# A nanobody against a helical face of a YdeI/OmpD-associated protein

This site posed a problem of mixed chemistry. On the target, a YdeI/OmpD-associated family protein from Eubacteriales, methionine, leucine and alanine side chains lay among acidic and basic residues on helices and adjoining loops. A binder had to cover nonpolar surface while leaving nearby charges with either water or a suitable partner. All structures and binding outcomes described here were predicted by computation, and none came from an experiment.

Target sequence: MYDLEDDGLPLGLTMQLAQDEDAMRYFATLPKSEQEHLIEYIKSSKTGDEAKRRIDEVIELCQRGEKFY

Starting nanobody sequence: EVQLLESGGGEVQPGGSLRLSCAASGFTSGIVFESWYRQAPGKQREWVSTIYSSGSTYYAESVKGRFTISRDNAKNTLYLQMSSLRAEDTAVYYCAALVFEPDSDDSSSRRLASYWGQGTLVTVKP

The two are predicted to dock like this:
């Protein structure tokens, strides 16, 4: 089971953003609707391994400044 | 929104200590985490340490055992206690925060925003 922060944010996502300035900056530039989409993509995972993979995917795209498809 | 202001940088001899501060103001109740980064001349900015609102702390391998991150919640101030300083620690140190704050168009919803300070220079003499 994936742990969440008090605000419903995926802990694994925020841990990765904390360590990566480029990813943090890019994610923070996204419109609210895109942030929510990415967060729900992670939260809809059925297993912890799936959640970790989705977090890695989101972080990698943010590091490159690519749109999520 | 959040404003961040660093202080405490200066010159120090190898093996010495410094304490950096980052004063936060504004919508600080939404802070998810605060981080220290540093950038040495001619190098890319690198992560140093993070503290979460929960109190959990994390460190880059290069500073473990020498640096301690902490926060005074009453003062909304982030600290980085640096000891056993080495020439390689010479850099401009930046604080950053990720804040889960009300959206400007819909105050019943939240979005994530990032904020950075202007930096404070730490020089460890050769």
């Amino acid at each position: 089971m994936y742990d969440l922060e008090d605000d419903g944010l995926p802990l694994g996502l925020t841990m990765q953003l904390a360590q990566d300035e480029d990813a943090m900056r890019y994610f923070a530039t996204l419109p609210k609707s895109e942030q929510e989409h990415l967060i729900e993509y992670i939260k809809s995972s059925k297993t912890g391994d799936e959640a970790k993979r989705r977090i890695d995917e989101v972080i990698e795209l943010c590091q490159r400044g690519e749109k999520f498809y | 929104e959040v404003q961040l202001l660093e202080s405490g940088g200066g010159e120090v001899q190898p093996g010495g200590s410094l304490r950096l501060s980052c004063a936060a103001s504004g919508f600080t109740s939404g802070i998810v985490f605060e981080s220290w980064y540093r950038q040495a001349p001619g190098k890319q900015r690198e992560w140093v340490s993070t503290i979460y609102s929960s109190g959990s702390t994390y460190y880059a391998e290069s500073v473990k055992g020498r640096f301690t991150i902490s926060r005074d919640n009453a003062k909304n101030t982030l600290y980085l206690q640096m000891s056993s300083l080495r020439a390689e620690d010479t850099a401009v140190y930046y604080c950053a925060a990720l804040v889960f704050e009300p959206d400007s168009d819909d105050s019943s919803s939240r979005r994530l925003a990032s904020y950075w300070g202007q930096g404070t220079l730490v020089t460890v003499k050769p």

Residues are numbered sequentially along each chain, not by an antibody scheme. The nanobody met the target with its framework and its three variable loops, CDR1, CDR2 and CDR3. Every substitution was made in the nanobody, and each mutant was compared with the parent sequence, meaning the best design up to that point.

## CDR3 and the neighboring surface

Ala97Lys, at the base of CDR3, was predicted to be helpful. Neither the alanine nor the lysine kept up any contact with the target, so the contacts did not explain the gain. Lys97 became part of the parent sequence.

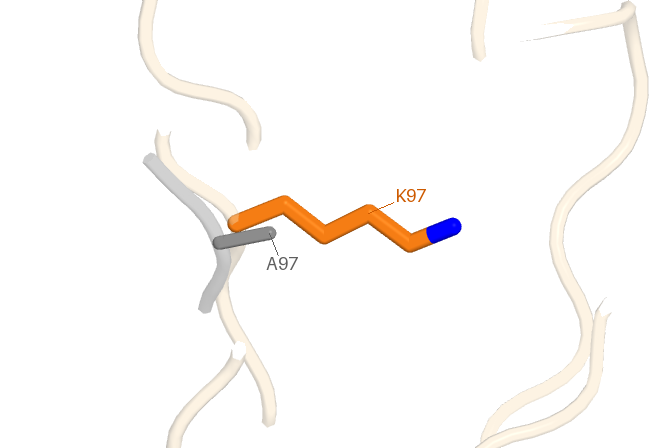
Ala97Lys, with the old side chain in gray and the new one in orange; target residues, blue in these close-ups, were too distant to be drawn here. In every panel, a dashed line is a polar contact in that particular model; only those that persist from model to model count as bonds in the text.

With Thr50Val in CDR2 and Arg111Ser in CDR3, predicted affinity fell sharply. Valine rested against target Ala18 as threonine had. Serine stayed beside target Lys32 but lost the arginine's hydrogen bonds to the backbone of target Ala28 and Leu30. Arginine can reach backbone oxygens far beyond serine's range, so that loss seemed the likelier cause, although the substitutions were not tested separately.

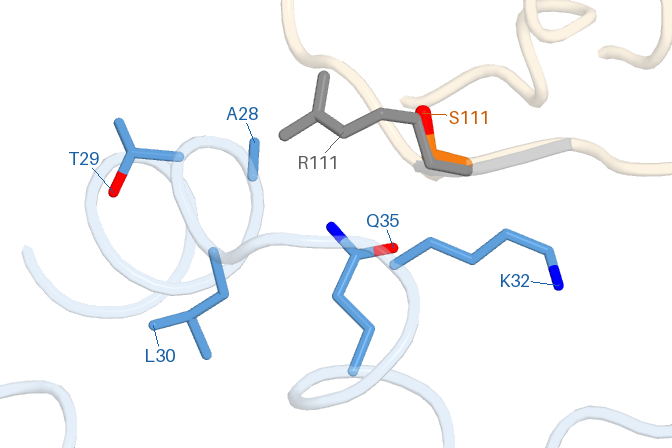
Arg111Ser beside target Ala28, Thr29, Leu30, Lys32 and Gln35.

## The patch around target Ala18 and Met24

Phe33Arg, in CDR1, was predicted to be very harmful. The phenylalanine had covered target Thr14, Leu17, Ala18 and Met24, and the mutant could not be placed reliably on the target. This largely nonpolar patch probably offered a charged side chain little in return for the water it would have to shed.

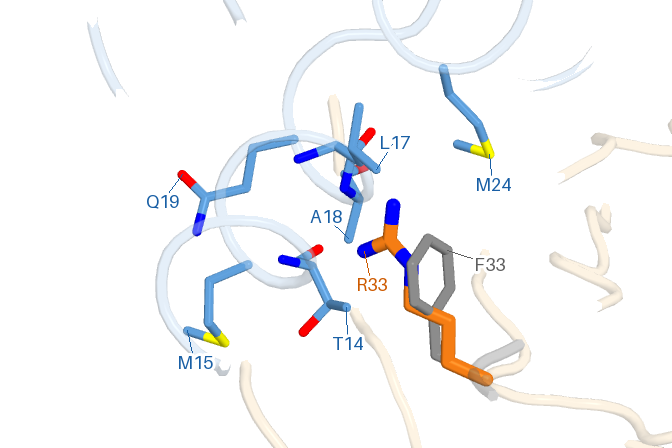
Phe33Arg, overlaid on the parent's pose, near target Thr14, Leu17, Ala18 and Met24.

Combining Ser35Lys in CDR1 with Leu98Arg in CDR3 brought a steep fall in predicted affinity. The serine had only grazed target Ala18, while the leucine had leaned on target Met24. No dependable model of the complex emerged. Long, positively charged side chains may have crowded the patch, but either substitution could have been responsible.

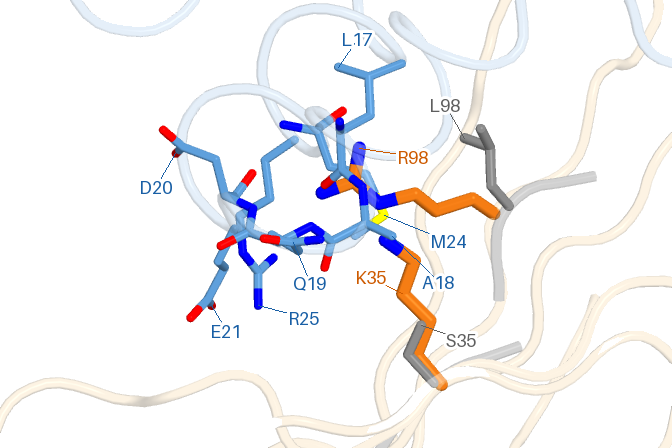
Ser35Lys and Leu98Arg, overlaid on the parent's pose, near target Ala18, Glu21, Met24 and Arg25.

The CDR3 pair Leu98Glu and Ser114Ala was predicted to be strongly harmful. Both original residues had touched target Met24, and the mutant's binding position was left uncertain. Charges of both signs had now fared badly at binder position 98, consistent with a need for a nonpolar neighbor to the methionine, though each had come with another substitution.

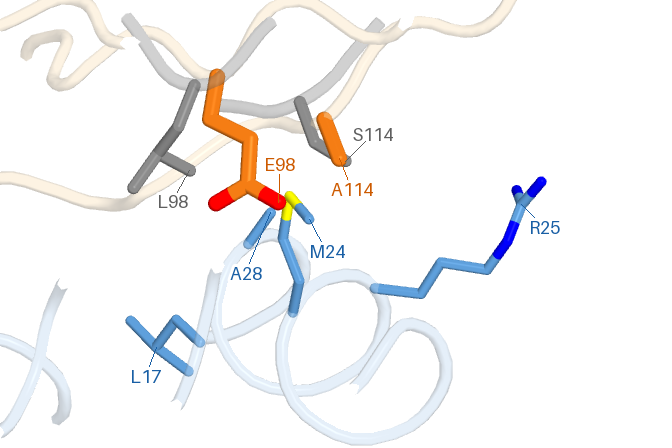
Leu98Glu and Ser114Ala, overlaid on the parent's pose, near target Leu17, Met24, Arg25 and Ala28.

When Phe33Tyr was paired with Phe100Leu in CDR3, predicted affinity dropped a long way. Binder Phe33 had occupied the nonpolar patch, and binder Phe100 had lain against target Asp7 and Leu9. The new contacts could not be established. Burying tyrosine's hydroxyl or giving up the broad ring at position 100 could each have been costly.

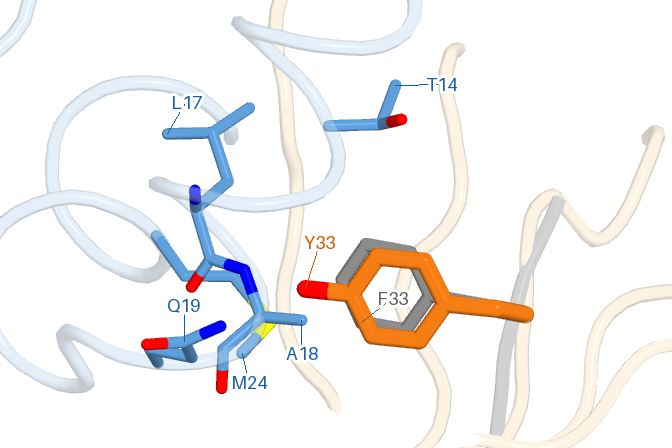
Phe33Tyr, overlaid on the parent's pose, near target Thr14, Leu17, Ala18 and Met24.

Ser114Tyr on its own was predicted to be very harmful. Where serine had touched only target Met24, tyrosine contacted target Glu21, Met24 and Arg25 and hydrogen-bonded to the glutamate. Binder Tyr37 also gained contact with that glutamate. However, binder Phe33 lost target Leu17, and binder Trp116 lost target Met24. The bulky ring apparently made its own contacts at the expense of more valuable packing nearby, which shows why a substitution's neighbors deserve inspection too.

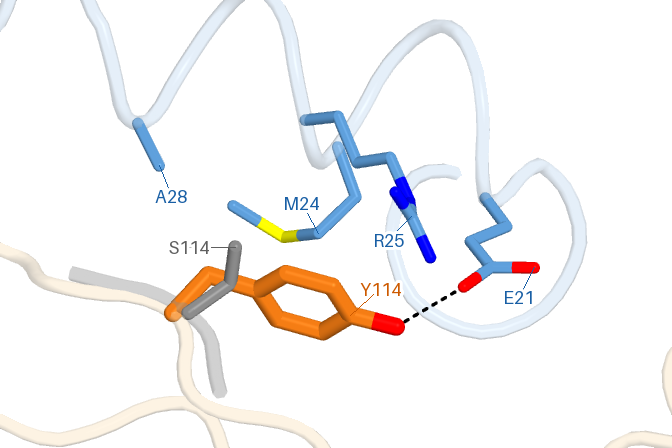
Ser114Tyr among target Glu21, Met24, Arg25 and Ala28.

For the mutant carrying Ser35Tyr and the CDR3 substitution Asp103Gln, predicted affinity fell heavily. The serine had sat just within reach of target Ala18, and the aspartate against target Lys32. No trustworthy arrangement was found for the mutant. Tyrosine may have been too large for the space, while glutamine removed a negative charge beside the lysine.

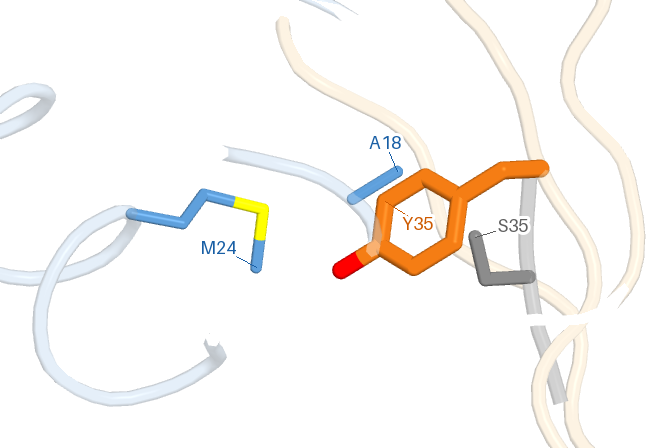
Ser35Tyr near target Ala18 and Met24.

## CDR3 along target Leu9, Phe27 and Ala28

Phe100Val lowered predicted affinity, though less severely. The ring's contacts with target Asp7 and Leu9 gave way to a glancing touch on target Leu4, and binder Tyr52 lost a hydrogen bond to target Thr14. Valine is also nonpolar, so the result suggested that size and reach mattered along this target loop.

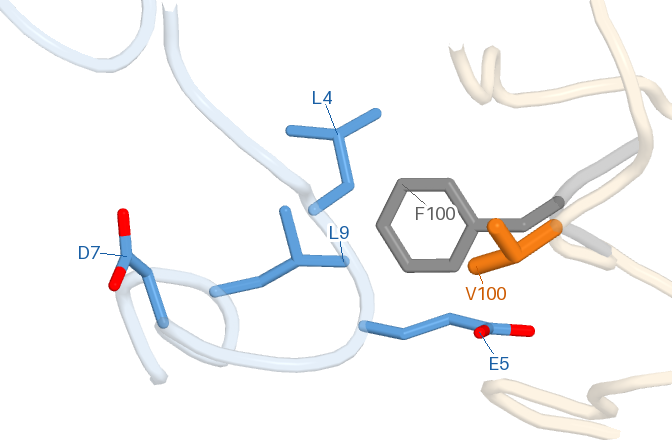
Phe100Val beside target Leu4, Glu5, Asp7 and Leu9.

Together, Leu112Phe and Ser114Asp were predicted to be highly harmful. The leucine had nestled against target Leu9 and Phe27, with its backbone hydrogen-bonded to target Gln35, and the serine had adjoined target Met24. The mutant had no well-defined placement. A rigid ring might have fitted the leucine's space poorly, or a carboxylate might have been unfavorable beside the methionine.

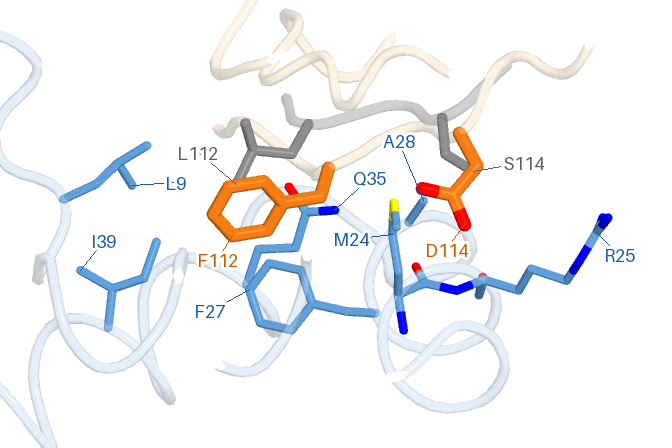
Leu112Phe and Ser114Asp, overlaid on the parent's pose, near target Leu9, Met24, Phe27 and Gln35.

With Ser53Arg in CDR2 and Ser114Val in CDR3, predicted affinity rose. Valine kept the contact with target Met24 and added target Ala28, although binder Phe33 lost touch with target Leu17. Neither serine nor arginine at position 53 engaged the target consistently in this comparison. A compact nonpolar side chain plausibly suited the methionine and alanine, but the gain could not be assigned to valine alone. Both substitutions entered the parent sequence.

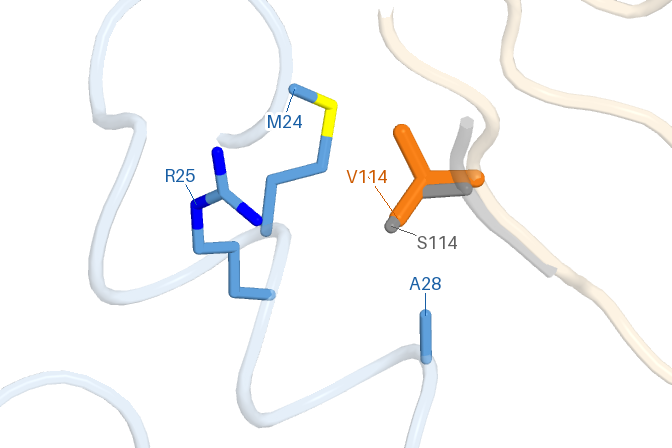
Ser114Val beside target Met24, Arg25 and Ala28.

Val114Asn sent predicted affinity steeply down. Valine had spanned target Met24 and Ala28, whereas the asparagine mutant yielded no convincing complex. Because the side chains are fairly close in size, this single substitution pointed to polarity or shape as the trouble: an amide would find few hydrogen-bond partners on those target side chains.

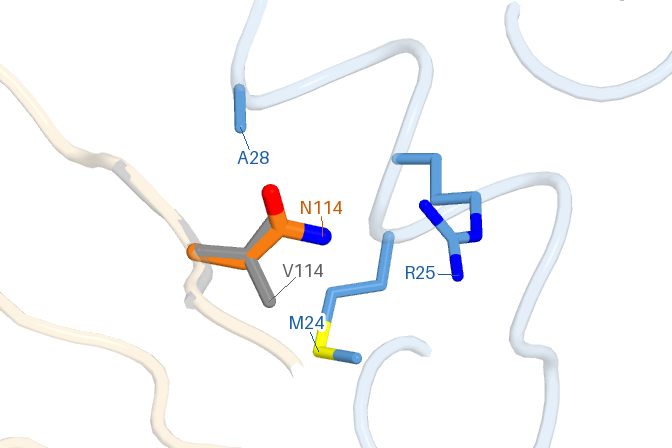
Val114Asn beside target Met24, Arg25 and Ala28.

## The flanks at target Met15 and Lys32

The combination of Tyr52Thr in CDR2 and Val114Tyr was predicted to be very harmful. Binder Tyr52 had contacted target Glu5, Leu11, Thr14 and Met15, hydrogen-bonding to the threonine and to the methionine's backbone. The mutant's geometry was unresolved, but a short side chain could hardly have covered that stretch. Tyrosine at position 114, here replacing the valine against target Met24 and Ala28, had already done badly alone, so the cost of Tyr52Thr remained unknown.

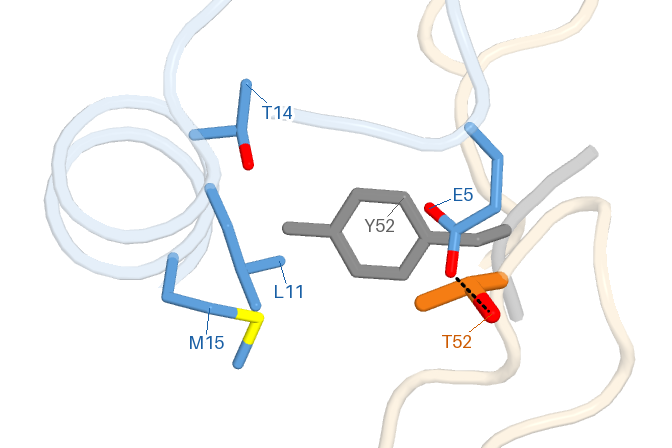
Tyr52Thr near target Glu5, Leu11, Thr14 and Met15.

Leu98Val with Asp103Glu produced a large fall in predicted affinity. In this parent, the leucine had no persistent target contact and the aspartate only brushed target Lys32, yet the mutant could not be positioned with any certainty. The contacts did not account for so large an effect from two chemically conservative substitutions.

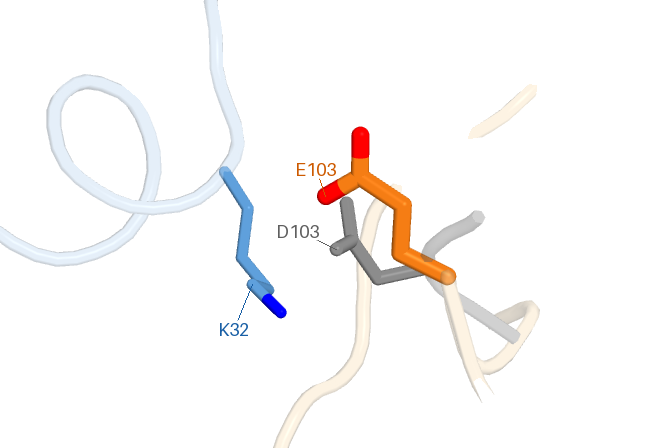
Asp103Glu near target Lys32.

Ser109Glu and Arg110Val, neighbors in CDR3, were predicted to be strongly harmful as a pair. The serine had rested on target Lys32, whereas the glutamate lay close to target Glu36, another negative charge. Position 110 made only slight contact with target Lys32 before and after. Repulsion was a reasonable explanation, perhaps compounded by removal of the arginine's positive charge.

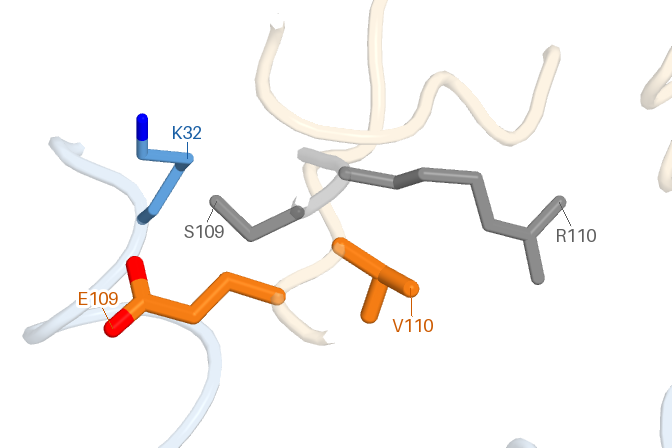
Ser109Glu and Arg110Val near target Lys32.

## CDR1 and CDR2 along target Thr14 to Gln19

When Phe33Ala in CDR1 was combined with Tyr58Gly in CDR2, predicted affinity rose. Phenylalanine had covered target Thr14, Ala18 and Met24, but alanine only skimmed the first two, and glycine gave up the tyrosine's contact with target Met15. Elsewhere, binder Val32 gained contact with target Thr14, while binder Ser35 and Tyr37 gained hydrogen bonds to the backbone of target Ala18 and Asp20, respectively. Binder Tyr37 lost its packing against target Ala18, as did binder Tyr52 against target Glu5 and Leu11.

Removing bulk may have let the target's backbone settle closer to the nanobody, although neither substitution was tested alone. Both were carried into the parent sequence.

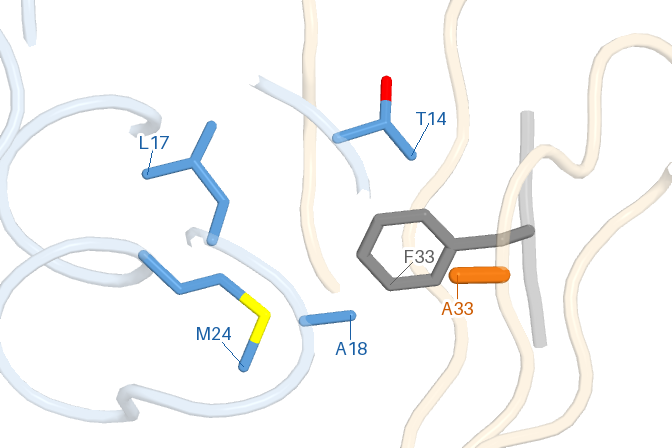
Phe33Ala near target Thr14, Leu17, Ala18 and Met24.

Tyr52Trp together with Leu98Pro was predicted to be severely harmful. The tyrosine had lain against target Thr14 and Met15, hydrogen-bonding to target Gln19 and the methionine's backbone, while the leucine had contacted target Ala18 and Met24. Modelling gave no reliable picture of the mutant complex. Tryptophan is larger and lacks tyrosine's hydroxyl, and proline could have distorted the strand leading into CDR3, so either might have caused the fall.

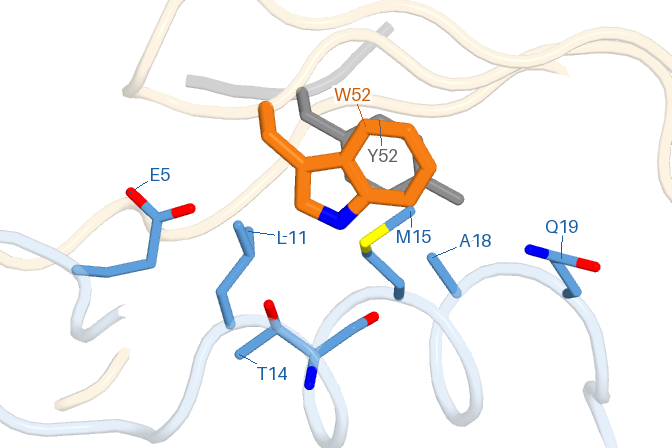
Tyr52Trp near target Leu11, Thr14, Met15 and Gln19.

## The whole interface

The best design overall carried Phe33Ala, Ser53Arg, Tyr58Gly, Ala97Lys and Ser114Val. Its predicted affinity was far above that of the starting nanobody, and its interface was modelled with moderate confidence.

Final nanobody sequence: EVQLLESGGGEVQPGGSLRLSCAASGFTSGIVAESWYRQAPGKQREWVSTIYRSGSTGYAESVKGRFTISRDNAKNTLYLQMSSLRAEDTAVYYCAKLVFEPDSDDSSSRRLAVYWGQGTLVTVKP

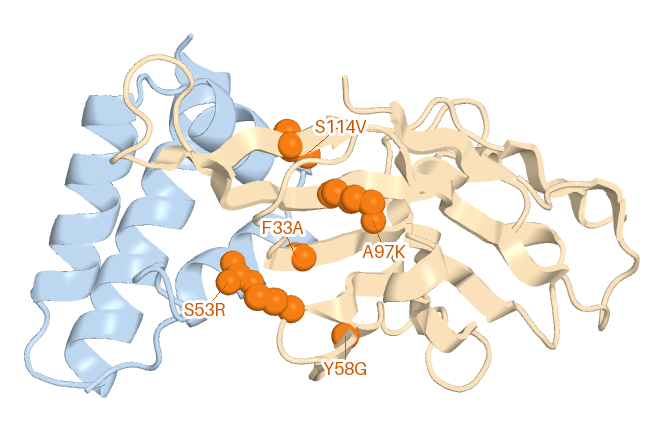
The final complex, with the target in pale blue, the binder in pale orange and side chains that differ from the start as orange spheres.

The predictions favored a closely fitted, uncharged surface over target Ala18 and Met24, supplied by binder Tyr37, Leu98, Val114 and Trp116. Position 114 did best with compact, nonpolar valine, and poorly with tyrosine or asparagine. Position 33 accepted phenylalanine or, alongside Gly58, alanine, but not arginine. Position 100 preferred phenylalanine to the shorter valine against target Asp7 and Leu9. Paired substitutions gave weaker support for keeping a small serine at 35, leucines at 98 and 112, and a hydrogen-bonding tyrosine at 52.

Around that center, the predictions favored complementary polar groups. In the final model, binder Arg111 reached the backbone of target Ala28 and Leu30, and binder Asp103, Asp106 and Ser109 engaged target Lys32. Binder Arg45, Arg53 and Arg110 formed salt bridges with target Glu21, Glu5 and Asp7, respectively, although the worth of these individual contacts was not isolated. The features to avoid, as far as the predictions indicated, were charge on the nonpolar patch, bulk that displaced neighboring contacts, and an acidic side chain facing target Glu36.